User: The target is a head decoration protein from Actinomycetes, or possibly one domain of it: MTDIGVYETQFQSENLAWDLSSPGVPFTDGGTLDVSLFTQAQHFAKGYIPAGTVLGKKTSTGLLGPYLNTASDGRETAVGILRASVHVIQPNGTQKAKVGCALLKAFAVISVSKLPFTSATAAAGGYIDTAGQADLPTIFFAA

The starting binder is an antibody Fv: VH: QVQLVESGAEVKKPGSSVKVSCKASGGTFEKSIISWVRQAPGRGLEWMGRFLIYNDIPNYAQNFPGRVTITADKSTSTVYMELRSLTSDDTAVYYCARKQRGSMSEVWGQGTMVTVSS VL: AIRMTQSPSTLSASVGDRVTITCRASQTIDDYLAWYQQKPGKAPKLLIYDASYLMSGVPSRFSGSGSGTEFTLTISSLQPDDFATYYCQQYRNQKQYTFGQGTRLEIK

Where do they meet?

Reply: Mostly along the target's loops T59 to T61 and L68 to T77, flanked by K58 on a strand and by A131 and D135 in a helical region. Every structure and binding outcome here is computed, with no measurement behind it. Numbering runs sequentially along each chain and follows no antibody scheme.

User: With the starting design as the running best, take heavy-chain G102P in CDR-H3. The glycine's backbone hydrogen bonds to target E76 and T77. Does the variant bind more tightly or more loosely?

Reply: Far more loosely, by prediction, and no reliable bound arrangement emerges. Proline has no backbone NH to donate, and its ring restricts the loop's shape. Either could spoil a contact made through the main chain.

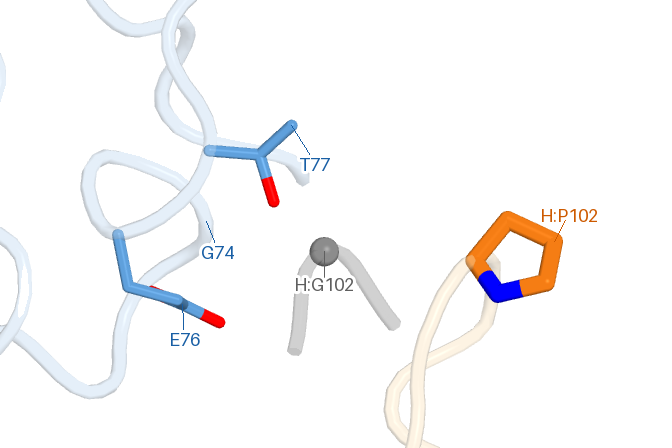
Heavy-chain G102P, laid onto the earlier design's pose near target G74, E76 and T77, with the old side chain gray, the new one orange and target residues blue. Throughout, dashed lines are the polar contacts of just the one model drawn; the description keeps to bonds found in a majority of the models.

User: Heavy-chain Y54, in CDR-H2, hydrogen bonds to the backbone of target T130 and rests against T130 and A131. Would Y54L tighten or loosen the grip?

Reply: It is predicted to loosen it greatly, leaving the docking uncertain. Leucine is hydrophobic but shorter and has no polar tip, so this spot may need reach and a hydrogen-bond donor.

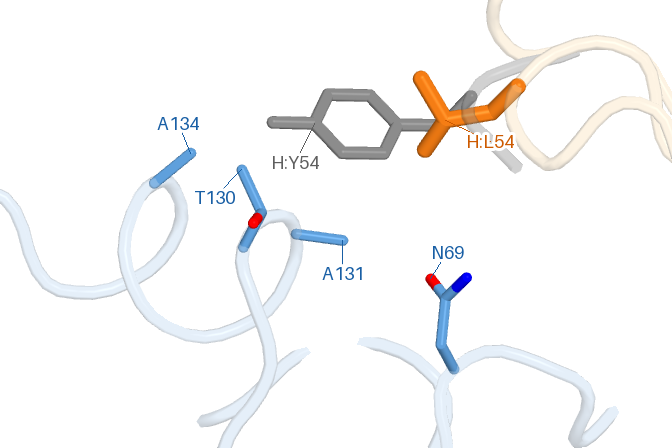
Heavy-chain Y54L with target N69, T130, A131 and A134.

User: Light-chain Y53, in CDR-L2, lies against target S60. What's the verdict on Y53N?

Reply: Unfavourable, with much weaker predicted binding and no trustworthy placement on the target. The ring probably covers S60 in a way that a small amide cannot.

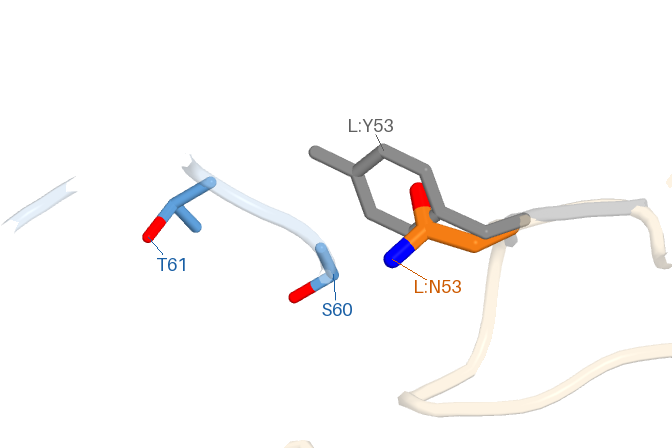
Light-chain Y53N, laid onto the earlier design's pose, with target S60 and T61.

User: Heavy-chain N55, in CDR-H2, hydrogen bonds to target N69. Is N55H deleterious to binding?

Reply: Yes, severely so in the prediction, which fails to settle on a complex. Histidine can also hydrogen bond, but its bulkier ring places the polar atoms differently and may not pair with N69.

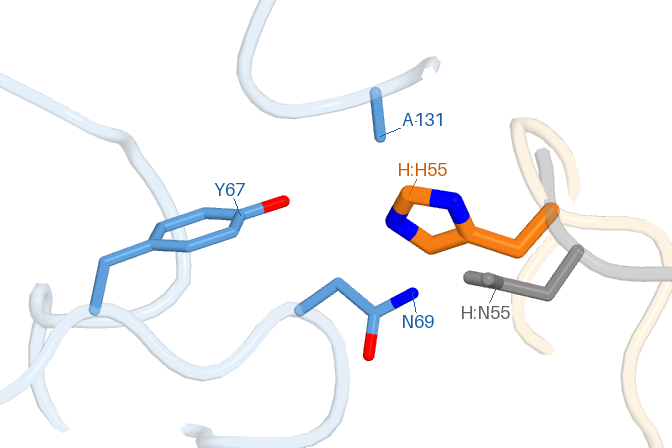
Heavy-chain N55H with target Y67, N69 and A131.

User: Heavy-chain K99, in CDR-H3, forms a salt bridge with target E76 and a hydrogen bond to the backbone of S72. Is binding tighter or looser with K99R?

Reply: Much looser as modelled, with no dependable binding geometry. The charge is preserved, so shape is the likelier problem: arginine's broad guanidinium may not fit where lysine's compact tip does.

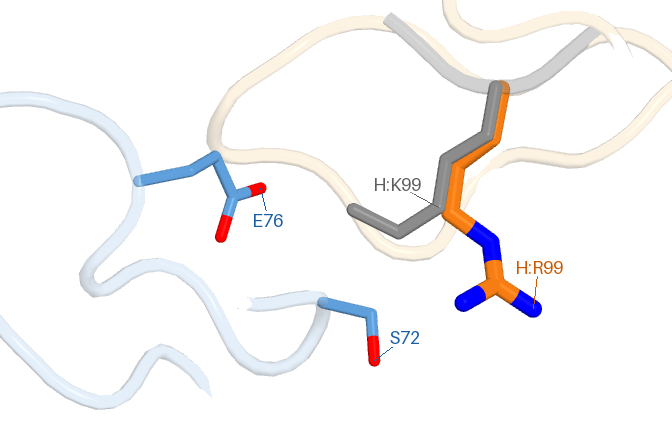
Heavy-chain K99R with target S72 and E76.

User: Light-chain D31, in CDR-L1, makes a salt bridge with target K58. Would D31N strengthen or weaken the hold?

Reply: The prediction is that it weakens it sharply, and the binder's position becomes unclear. Asparagine is nearly the same size but neutral, which suggests that the negative charge facing K58 matters.

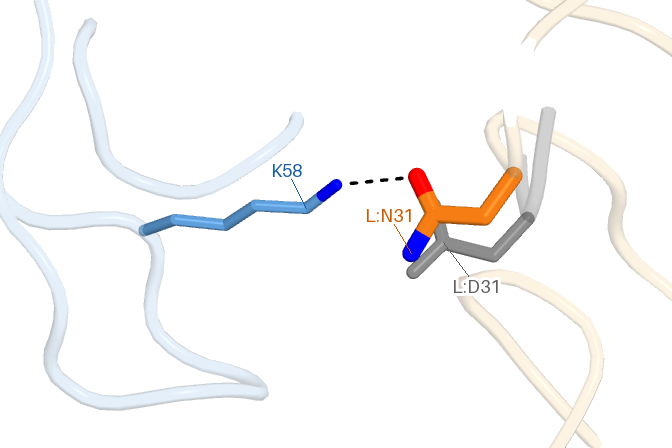
Light-chain D31N with target K58.

User: Back to heavy-chain Y54 and its contacts with target T130 and A131. What's the verdict on Y54R?

Reply: Neutral: predicted binding is about the same. The arginine touches target A131, hydrogen bonds to its backbone and forms a salt bridge with D135. Meanwhile heavy-chain R101 loses its own bridge to D135 and gains a hydrogen bond to the target's N69 backbone. The bridge changes hands, which may be why nothing is gained overall. Unlike leucine, arginine shares tyrosine's reach and ability to donate a hydrogen bond. The starting design remains the running best.

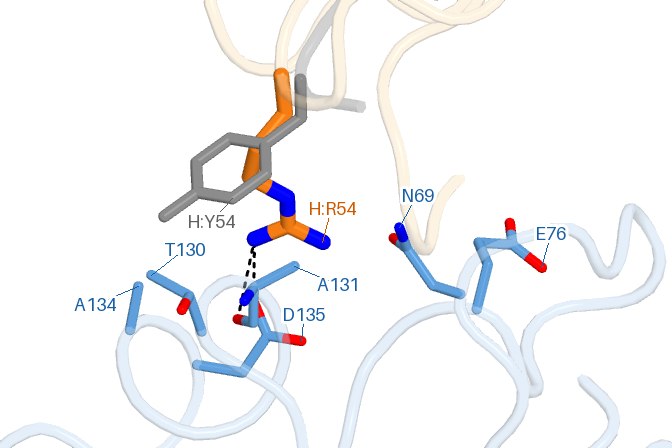
Heavy-chain Y54R with target N69, E76, T130, A131 and D135.

User: Light-chain Y32, in CDR-L1, sits against target K58 and D73 and hydrogen bonds to D73. Does Y32H harm binding?

Reply: Yes, predicted binding is weaker, and the complex cannot be placed with confidence. The smaller ring may be unable to cover K58 while also reaching D73.

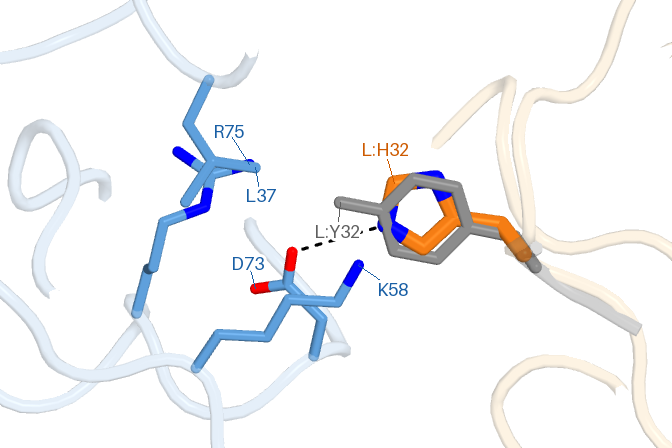
Light-chain Y32H with target L37, K58, D73 and R75.

User: Heavy-chain R101, in CDR-H3, hydrogen bonds to target N69 and the E76 backbone, leans on E76 and forms a salt bridge with D135. Does R101K bind more tightly or more loosely?

Reply: More tightly, according to the prediction, so it becomes the running best. Lysine keeps the D135 bridge and lies along target E76 and T77, though it loses both hydrogen bonds. Heavy-chain Y54 gives up its contact with target A131, settles against N69 and hydrogen bonds to that residue's backbone. Light-chain Q94 gains a hydrogen bond to target T70. The slimmer side chain plausibly keeps the useful charge while leaving room around N69.

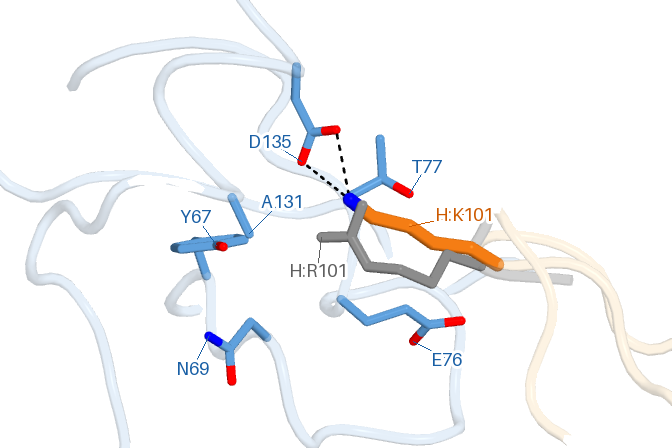
Heavy-chain R101K with target N69, E76, T77, A131 and D135.

User: On that background, light-chain Q94 in CDR-L3 hydrogen bonds to target T70 and the A71 backbone. Would Q94D tighten or loosen the grip?

Reply: Tighten it, as computed, and Q94D joins heavy-chain R101K in the running best. The aspartate rests against target T70 and makes neither hydrogen bond. A shorter side chain may suit this loop, but the contacts do not explain the gain.

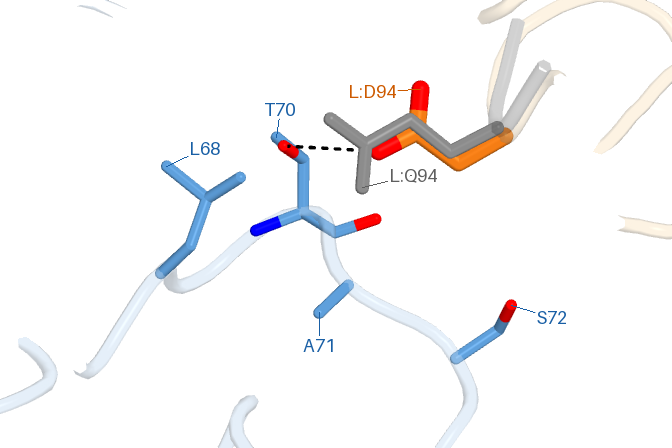
Light-chain Q94D with target L68, T70, A71 and S72.

User: The backbone of heavy-chain G102 now hydrogen bonds to target T59 and E76. What's the verdict on G102P in this setting?

Reply: Strongly unfavourable again, with far weaker predicted binding and no convincing docked structure. The same result on both backgrounds suggests that the loop needs glycine's free NH, its flexibility or its small size.

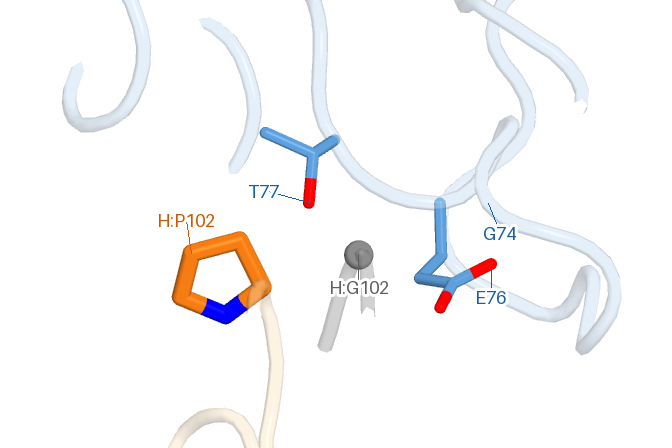
Heavy-chain G102P with target G74, E76 and T77.

User: Light-chain Y32 still contacts target K58 and D73, with a hydrogen bond to D73. Is Y32K deleterious?

Reply: Yes, predicted binding falls steeply, and the way the two proteins meet is unresolved. Lysine could in principle pair with D73, but it brings a positive charge near K58 and has no ring. Together with the histidine result, this points to a need for a large aromatic face with a polar tip.

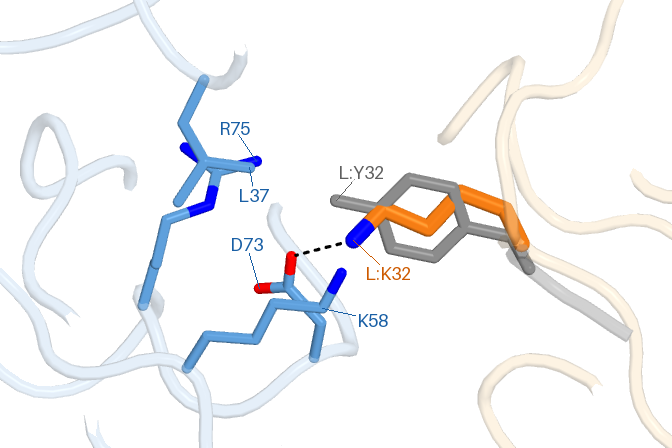
Light-chain Y32K with target L37, K58, D73 and R75.

User: Light-chain Y53 still lies against target S60. Does Y53N make the current running best bind more tightly or more loosely?

Reply: More loosely in the prediction, though the drop is smaller than on the starting design. The asparagine only grazes target S60, and the light-chain framework residue Y49 loses its contact with S60 too. The two tyrosines seem to work together, with Y53 helping to keep that edge of the interface closed.

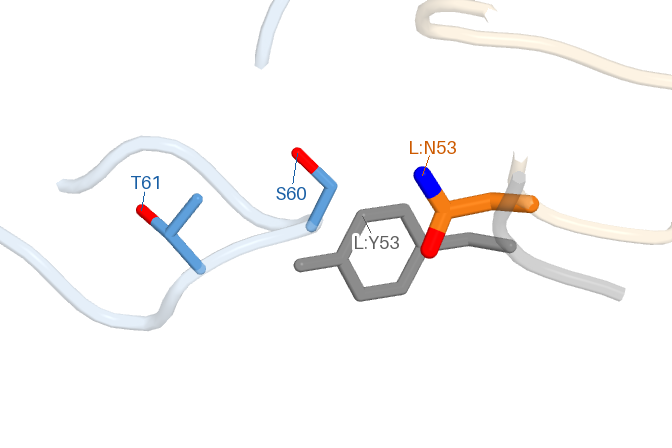
Light-chain Y53N with target S60 and T61.

User: Heavy-chain R50, in CDR-H2, hydrogen bonds to the backbone of target T70 in the running best. Would R50D firm up or loosen the grip?

Reply: It is expected to loosen it drastically, and no credible bound structure is found. Aspartate is much shorter and cannot donate a hydrogen bond to a backbone carbonyl. It also adds negative charge opposite a loop carrying target D73 and E76, so several effects could contribute.

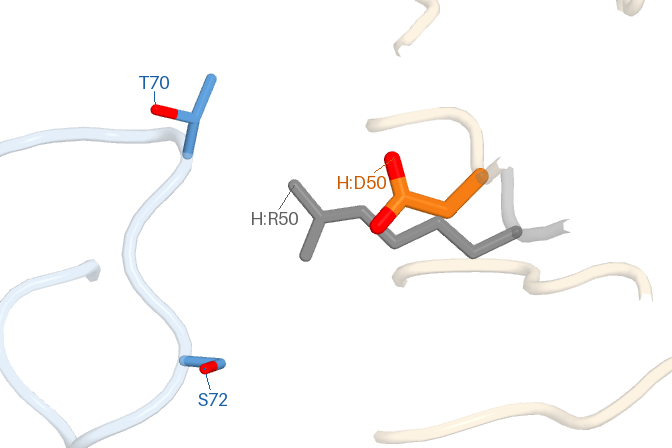
Heavy-chain R50D with target T70 and S72.

User: Light-chain Y97, in CDR-L3, only just brushes target S72. What's the verdict on Y97H?

Reply: Favourable: predicted binding improves, and the mutation is carried forward. The histidine has equally little contact with target S72, so direct contacts do not account for the result. The smaller ring might let neighbouring binder side chains settle better.

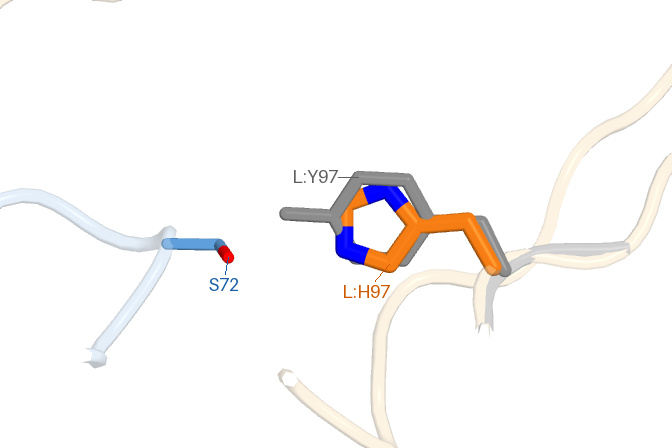
Light-chain Y97H with target S72.

User: Which design is best overall?

Reply: The one with heavy-chain R101K and light-chain Q94D+Y97H: VH: QVQLVESGAEVKKPGSSVKVSCKASGGTFEKSIISWVRQAPGRGLEWMGRFLIYNDIPNYAQNFPGRVTITADKSTSTVYMELRSLTSDDTAVYYCARKQKGSMSEVWGQGTMVTVSS VL: AIRMTQSPSTLSASVGDRVTITCRASQTIDDYLAWYQQKPGKAPKLLIYDASYLMSGVPSRFSGSGSGTEFTLTISSLQPDDFATYYCQQYRNDKQHTFGQGTRLEIK

It is predicted to bind far better than the start, and its interface is modelled with confidence. In it, heavy-chain R50 also hydrogen bonds to target S72, and light-chain Y91 lies against S72. Heavy-chain K101 hydrogen bonds to the target's E76 backbone, and light-chain D94 touches target T70 and A71.

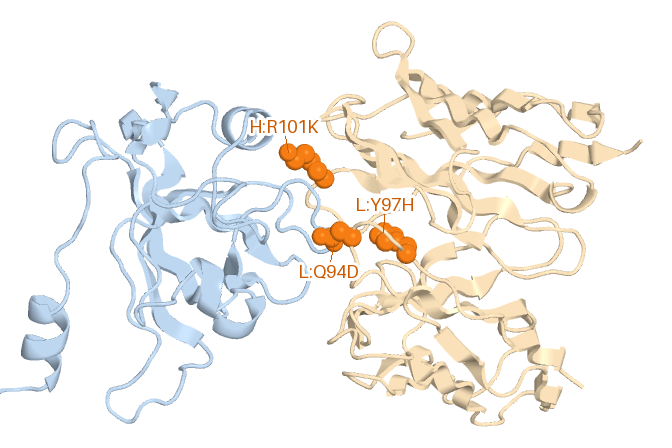
The whole final complex, with the target pale blue, the binder pale orange and the side chains that differ from the start as orange spheres.

User: So what does this target want from a binder?

Reply: The predictions favor matched charges of the right shape: lysine over arginine at heavy-chain 99 and 101, facing target E76 and D135, and aspartate at light-chain 31, facing K58. Glycine at heavy-chain 102 lets the backbone bond to the target's loops.

Along target N69 to S72, they favor heavy-chain R50 and N55 as hydrogen-bond partners. Heavy-chain 54 appears to need a long side chain that can donate a hydrogen bond, with tyrosine and arginine about equal on the starting design. Tyrosines are favored at light-chain 32, over target K58 and D73, and at light-chain 53, over S60. In CDR-L3, the smaller D94 and H97 are preferred, for reasons that remain unclear.

They argue against proline at heavy-chain 102, leucine at 54, histidine at 55 and aspartate at 50. On the light chain, they argue against neutralising D31 or trading the rings of Y32 and Y53 for smaller or non-aromatic side chains.